User: Which surface of the DUF4168 domain-containing protein from Cytophagales does this 70-residue minibinder cover?

Target: MNYSKVGDVLGKKFIYSLCFLLFMAGATMAQTTQPQQQQEPMQQEQPVRDDFSDAELEKFADVYVQVVEIQQQSEGEMLKAIEDENLDINRFNEILQAQQQQQSAADINATAEEMASFNNAAQKIMGVQKETETEMQQVIEQDLGVETYQQIIIAYQQSPDVQQKVNELLQNRVD

Starting binder: SDIIEYILVVQSNPKRAIEYYKKKIPRLGELIEKYRREGDKKASLILSKKMGRYGIDKNLLEEELEEEEQ

Structure prediction before any mutation:
Amino acid sequence: MNYSKVGDVLGKKFIYSLCFLLFMAGATMAQTTQPQQQQEPMQQEQPVRDDFSDAELEKFADVYVQVVEIQQQSEGEMLKAIEDENLDINRFNEILQAQQQQQSAADINATAEEMASFNNAAQKIMGVQKETETEMQQVIEQDLGVETYQQIIIAYQQSPDVQQKVNELLQNRVD
Amino acid sequence: SDIIEYILVVQSNPKRAIEYYKKKIPRLGELIEKYRREGDKKASLILSKKMGRYGIDKNLLEEELEEEEQ
Repeated sequence: MNYSKVGDVLGKKFIYSLCFLLFMAGATMAQTTQPQQQQEPMQQEQPVRDDFSDAELEKFADVYVQVVEIQQQSEGEMLKAIEDENLDINRFNEILQAQQQQQSAADINATAEEMASFNNAAQKIMGVQKETETEMQQVIEQDLGVETYQQIIIAYQQSPDVQQKVNELLQNRVD
Repeated sequence: SDIIEYILVVQSNPKRAIEYYKKKIPRLGELIEKYRREGDKKASLILSKKMGRYGIDKNLLEEELEEEEQ
């Protein structure tokens, strides 16, 4: 596999994040009733591990690249599902947003044809999403373990040393 | 879900994408901890993947913008 080509996509790619947006509703069905963000209630995170070995961080970088590649493949499948229905992606997102706000098809002037196309694409996308989450979880569990993966993710947000090491490892895999 | 906001922000402007990531990461951390306490390992892992992706994408994008602005 040619990681330098993937790295060029990642380094400039807002596209690779598009499919991720379609996943976001799965776990946290957002309520927009909280207009204010989390203030600075404590600024304190739990004590976090930051003593990872070079081998652990190298394995994390390998797993992360695999996870991103899986996500990029599924992004292509989801975009194709919408395109196959001859439905504009902006229109798909309008219909999706209306459903999340419990608006009717009449509220957004959606035709019966548009709603049928939306439902067909959405069912395919949800299937792709479920398969993608399973594949990513298997890679994480087999190669590093869920707990260590989560610990490194948390440490990355708070530890400059972990951040620097992970960034360097990921950039080496891009090049 | 803020799916349309994310698409519009991330696809259109690297600086807005960075600001979007910076805003979302603390809330993701809170939710991860909440689901860990509740024993919901599946939700916690899903959110951990999201937070990792946002954090890593933010830092790599910031580094790229700094190099181009030199």

Expert: A largely helical one, mixing nonpolar side chains such as F60, Y64 and I140 with polar ones such as E75, E133 and Q150. The binder's third helix makes most of the contacts. All structures and binding effects here are computed, not measured.

User: What does the binder edit E64L do? E64 has no steady target contact.

Expert: The mutant ranks far lower, with no reliable placement on the target. The contacts don't explain why.

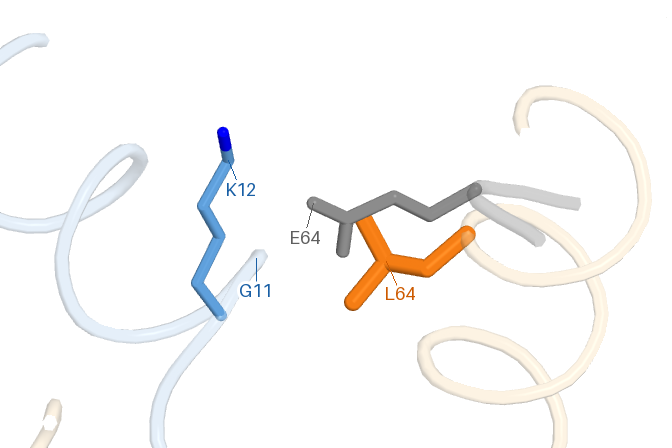
Binder edit E64L overlaid on the earlier pose near target G11 and K12, with the old side chain gray, the new orange and target residues blue. Each close-up shows one of several predicted models, with close polar atoms joined by dashes; a bond that most other predictions lack is treated as absent in the text.

User: And K42E with D57E? K42 makes no lasting contact, while D57 grazes target Y64.

Expert: The predicted effect is positive, and this becomes the working design. Both positions keep their marginal roles, but the binder shifts: its L45 gains target Q150 and its M51 loses target I153. Neither edit can be credited alone.

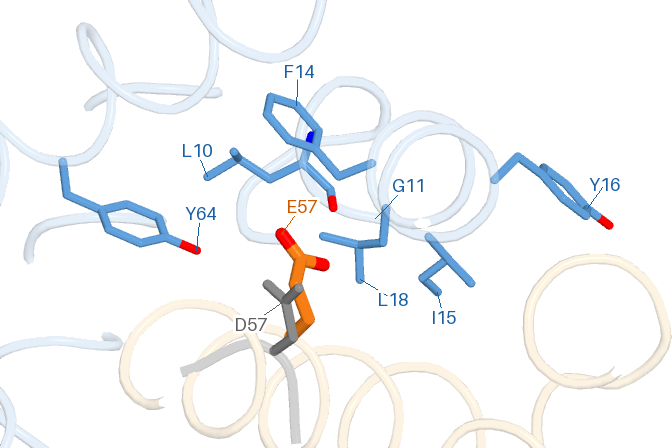
D57E among target F14, I15, L18 and Y64.

User: What about L61Y, where the leucine has no stable contact?

Expert: It ranks much lower. The tyrosine reaches target I15, but binder L45 loses target Q150. The larger ring may displace the binder.

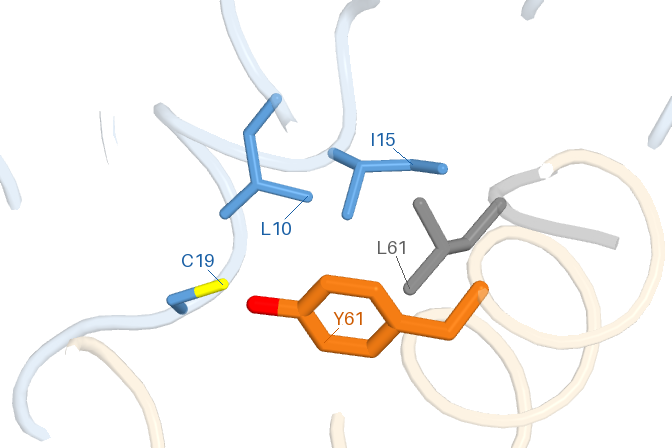
L61Y with target L10, I15 and C19.

User: I25K with I56Q? I25 brushes target Q157, and I56 nestles against target F60, Y64, Y156 and L170.

Expert: The predicted effect is strongly negative, and no dependable pose emerges. A polar glutamine probably suits that hydrophobic patch poorly, though the lysine could also be responsible.

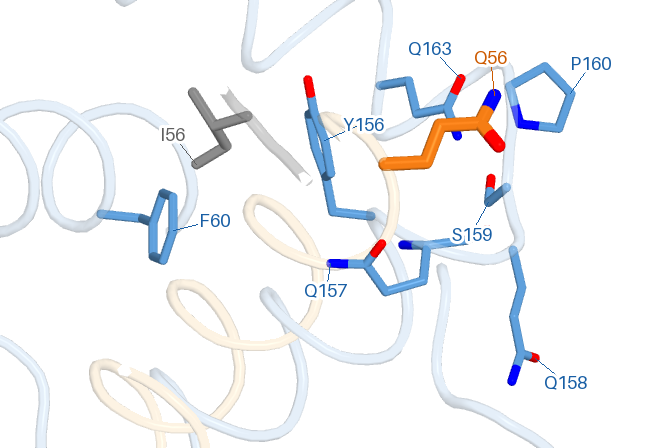
I56Q overlaid on the earlier pose near target F60, Y156 and Q157.

User: Y54 has no consistent target contact. How does Y54I fare?

Expert: This mutant ranks far lower and has no clear pose. Perhaps the ring supports the binder's own fold.

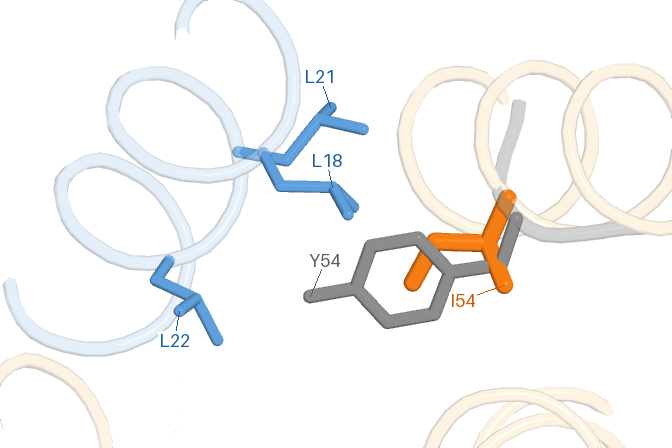
Y54I near target L18, L21 and L22.

User: Suppose I7V comes with I56F. I7 has no steady contact, and I56 sits in that hydrophobic patch.

Expert: The ranking is much lower, with the placement uncertain. Phenylalanine is nonpolar but may be too bulky there; the valine's share is unknown.

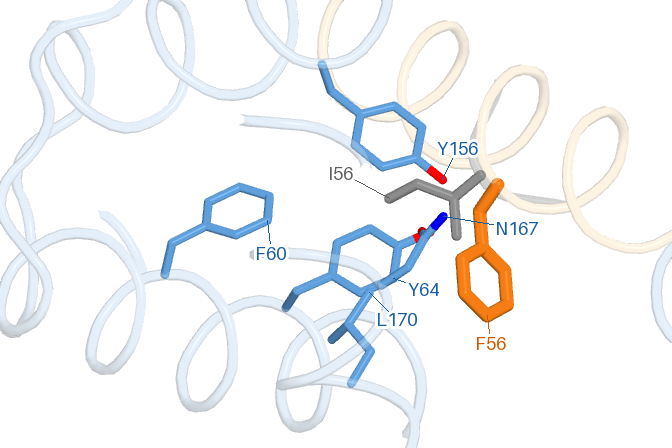
I56F with target F60, Y64, Y156 and L170.

User: R36L with K49I? R36 skims target Q46 and I154; K49 forms a salt bridge with target E133 and lies against I140.

Expert: The pair ranks higher and is carried into the working design. Binder L36 just reaches target Q46 and Q150, while I49 packs against target M136 and I140. That nonpolar fit may outweigh both the lost salt bridge and binder E42's new proximity to like-charged target E133, but neither edit is tested alone.

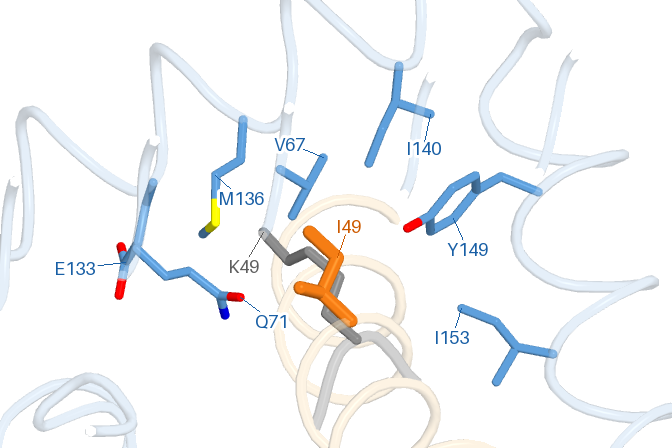
K49I with target E133, M136 and I140.

User: Does R37L matter? R37 holds no steady contact.

Expert: The predicted effect is neutral, so the working design stands. The leucine finds no partner either, although a shift brings binder L60 against target Q171.

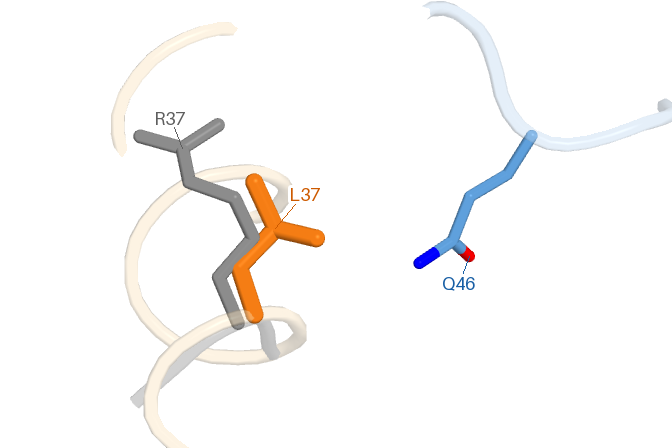
R37L near target Q46, with the old binder overlaid on the new pose.

User: And reversing a charge with E30K, also out of steady contact?

Expert: It ranks about level and isn't kept. The lysine stays off the target, which probably explains the tolerance, while binder L61 picks up target L10.

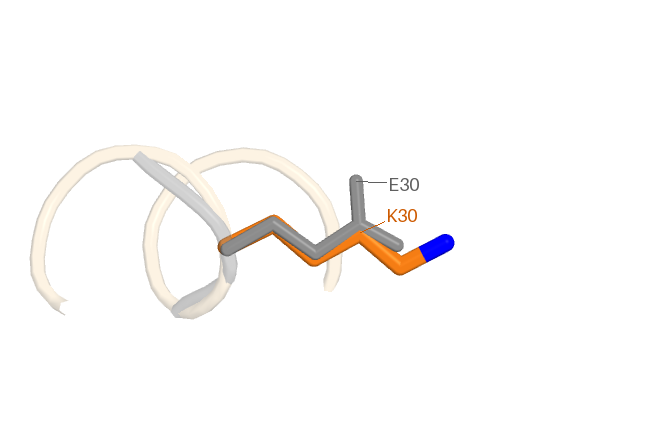
E30K, with the old binder overlaid on the new pose and no target residue close enough to draw.

User: Q11R? In the working design, Q11 has no lasting contact.

Expert: Here the predicted effect is positive, and R11 joins the working design. It only grazes target L79, but binder I3 gains target Q129 as binder S1 loses a hydrogen bond to target Q100. The benefit may come from this repositioning.

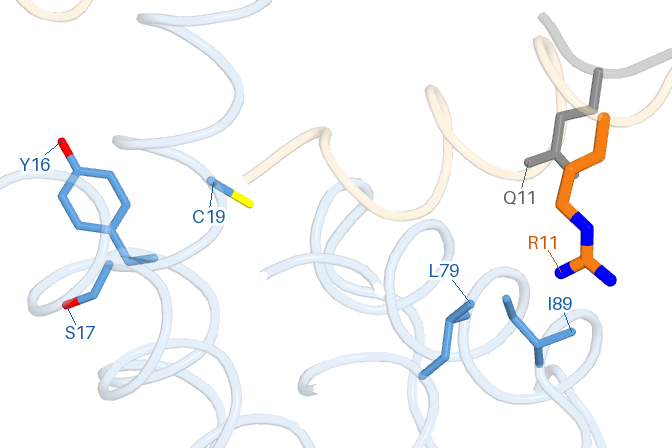
Q11R with target Y16, S17, L79 and I89.

User: What of E30F with L45I? E30 is off the target, and L45 rests on target Q137 and V146.

Expert: That mutant ranks lower. F30 finds no partner and I45 keeps the leucine's, but binder I46 loses target Q137. Isoleucine's branching near the backbone might disturb the fit, though the edits can't be separated.

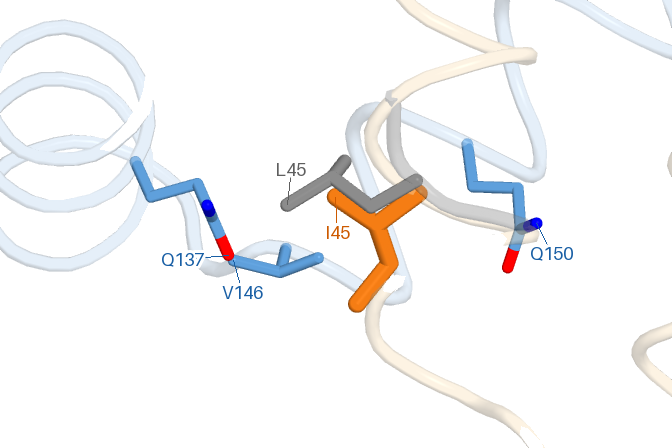
L45I near target Q137, V146 and Q150, with the old binder overlaid on the new pose.

User: L28E with N59Q? L28 lacks steady contact; N59 packs against and hydrogen-bonds to target Y156.

Expert: The predicted effect is large and negative. Q59 touches target Y156 and Q163 without that bond, and the binder's first helix loses target F92, N93 and Q129. Glutamine may be too long, or E28, still off the target, may unsettle the fold.

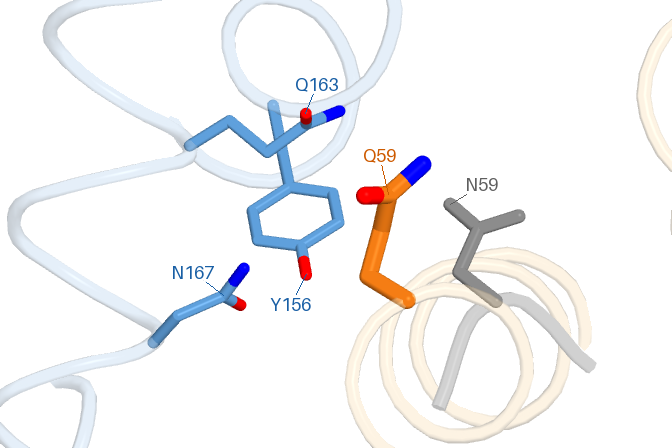
N59Q with target Y156, Q163 and N167.

User: How about I25Y, replacing the light touch on target Q157?

Expert: It ranks far lower. The tyrosine has no steady contact, and despite gains along the third helix, the first loses target I89, N93 and Q129. Position 25 may help set the binder's shape.

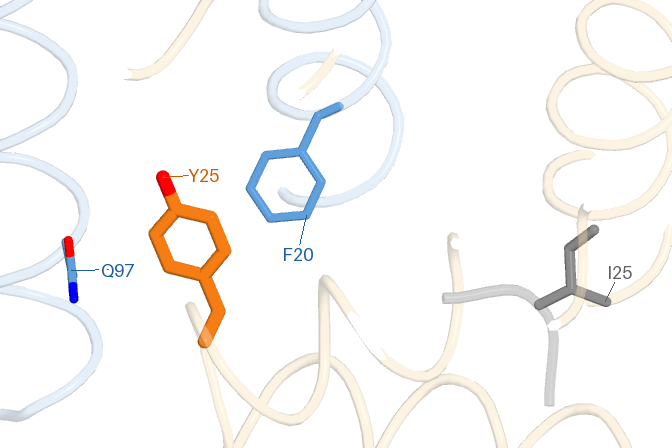
I25Y near target F20 and Q97, with the old binder overlaid on the new pose.

User: S1K with A43V? S1 shares a backbone hydrogen bond with target L18, and A43 brushes target M24.

Expert: Together they rank much lower. K1 lies against target Q97 instead, V43 has no stable contact, and binder I3 loses target Q129. Either edit could drive the shift.

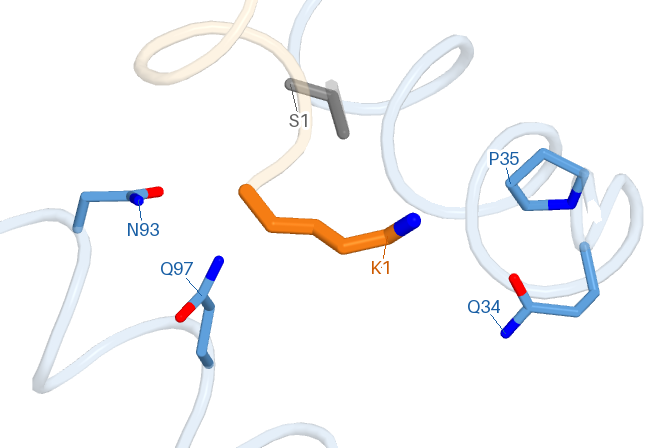
S1K near target N93 and Q97, with the old binder overlaid on the new pose.

User: And I4T with A43M? I4 fits among target I82, I89, F92 and N93, while A43 grazes target M24.

Expert: The predicted effect is sharply negative. T4 keeps target I89 and hydrogen-bonds to N93, but gives up I82 and F92; M43 has no steady partner. Lost hydrophobic packing is a plausible cause, though both mutants that enlarge A43 fare poorly.

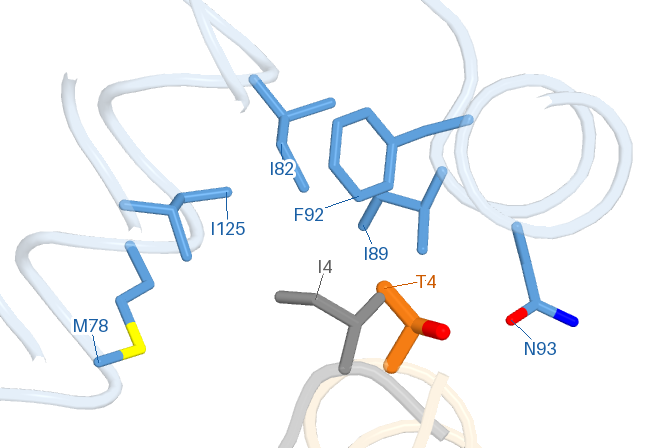
I4T with target I82, I89, F92 and N93.

User: What if I25, lightly touching target Q157, is edited alone as I25T?

Expert: The mutant ranks far lower. Threonine still grazes Q157, yet the first helix loses target E75, F92 and Q129 while finding S17 and L18. Since lysine, tyrosine and threonine all appear in much lower-ranked mutants, isoleucine's size and nonpolar character probably matter within the binder.

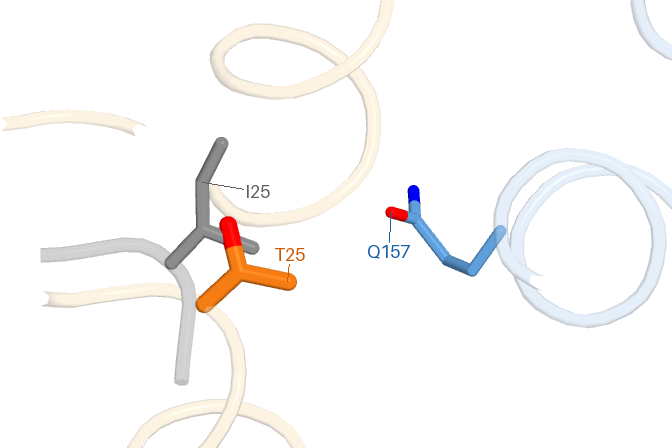
I25T beside target Q157.

User: I7Q? I7 now lies against target E75 and L79.

Expert: Its predicted effect is strongly negative. Glutamine merely skims target S17, and binder I4 loses target I89 and F92. A full-sized nonpolar side chain here likely helps seat the first helix.

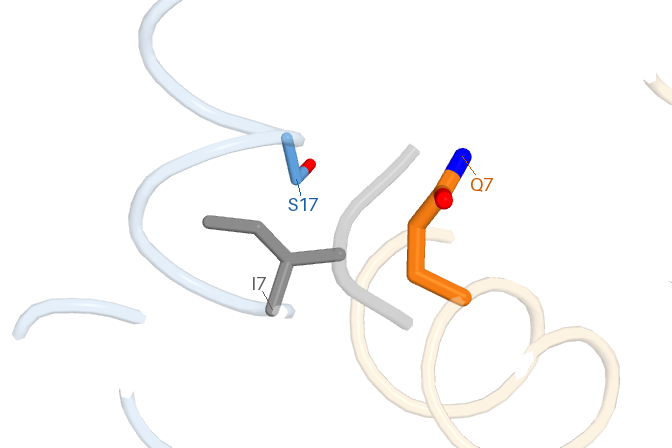
I7Q near target S17, with the old binder overlaid on the new pose.

User: L31M with L36N? The leucines just reach target F23 and Q150, respectively.

Expert: This pair ranks lower. The pose moves and both light contacts fade, which doesn't reveal which edit is responsible.

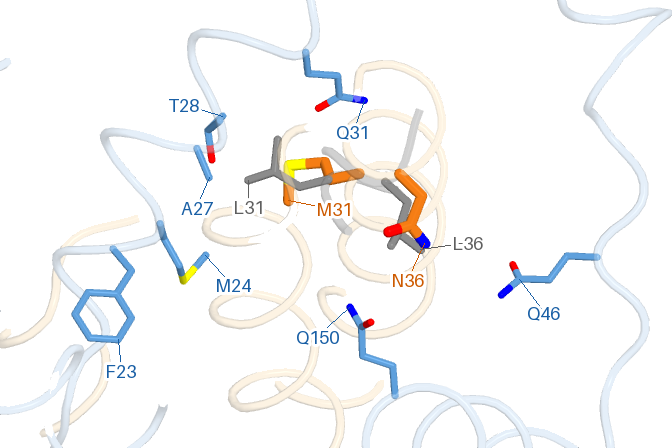
L31M and L36N with target F23, M24, Q46 and Q150.

User: Which design comes out best overall?

Expert: The one carrying Q11R, R36L, K42E, K49I and D57E. It ranks far higher than the start, with a confidently predicted interface.

Final binder: SDIIEYILVVRSNPKRAIEYYKKKIPRLGELIEKYLREGDKEASLILSIKMGRYGIEKNLLEEELEEEEQ

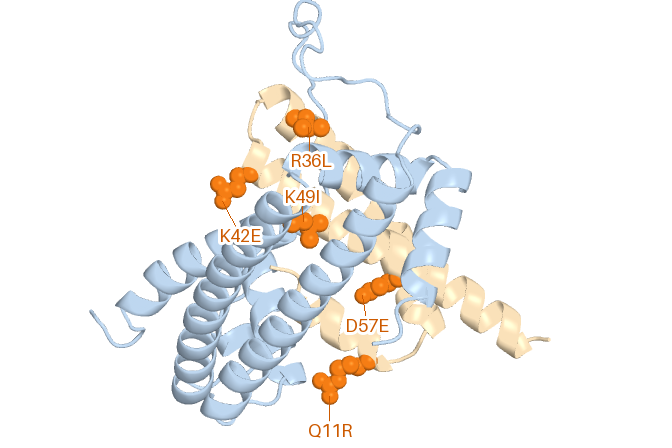
The final complex, with the target pale blue, the binder pale orange and side chains that differ from the start as orange spheres.

User: So what does this target want from a binder?

Expert: The predictions favor aliphatic side chains on its nonpolar patches: binder I56 against target F60, Y64, Y156 and L170; binder I49 against target M136 and I140; and binder L45 against target V146. On the first helix, they favor I4 against target I82, I89 and F92, and I7 against target L79, with arginine at binder position 11.

Polar partners complete the modelled interface. Binder S44 and S48 hydrogen-bond to target Q150, binder N59 to target Y156, and binder E63 to target N167 and Q171, while binder R53 pairs with target E75. Of these, only N59 is edited, and several nonpolar preferences also rest on paired edits.

The predictions argue against polar replacements at binder positions 4, 7 and 56, an aromatic ring at 56 or 61, and possibly anything larger than alanine at 43. They also favor keeping binder I25, Y54 and E64: little target contact doesn't make a residue safe to change.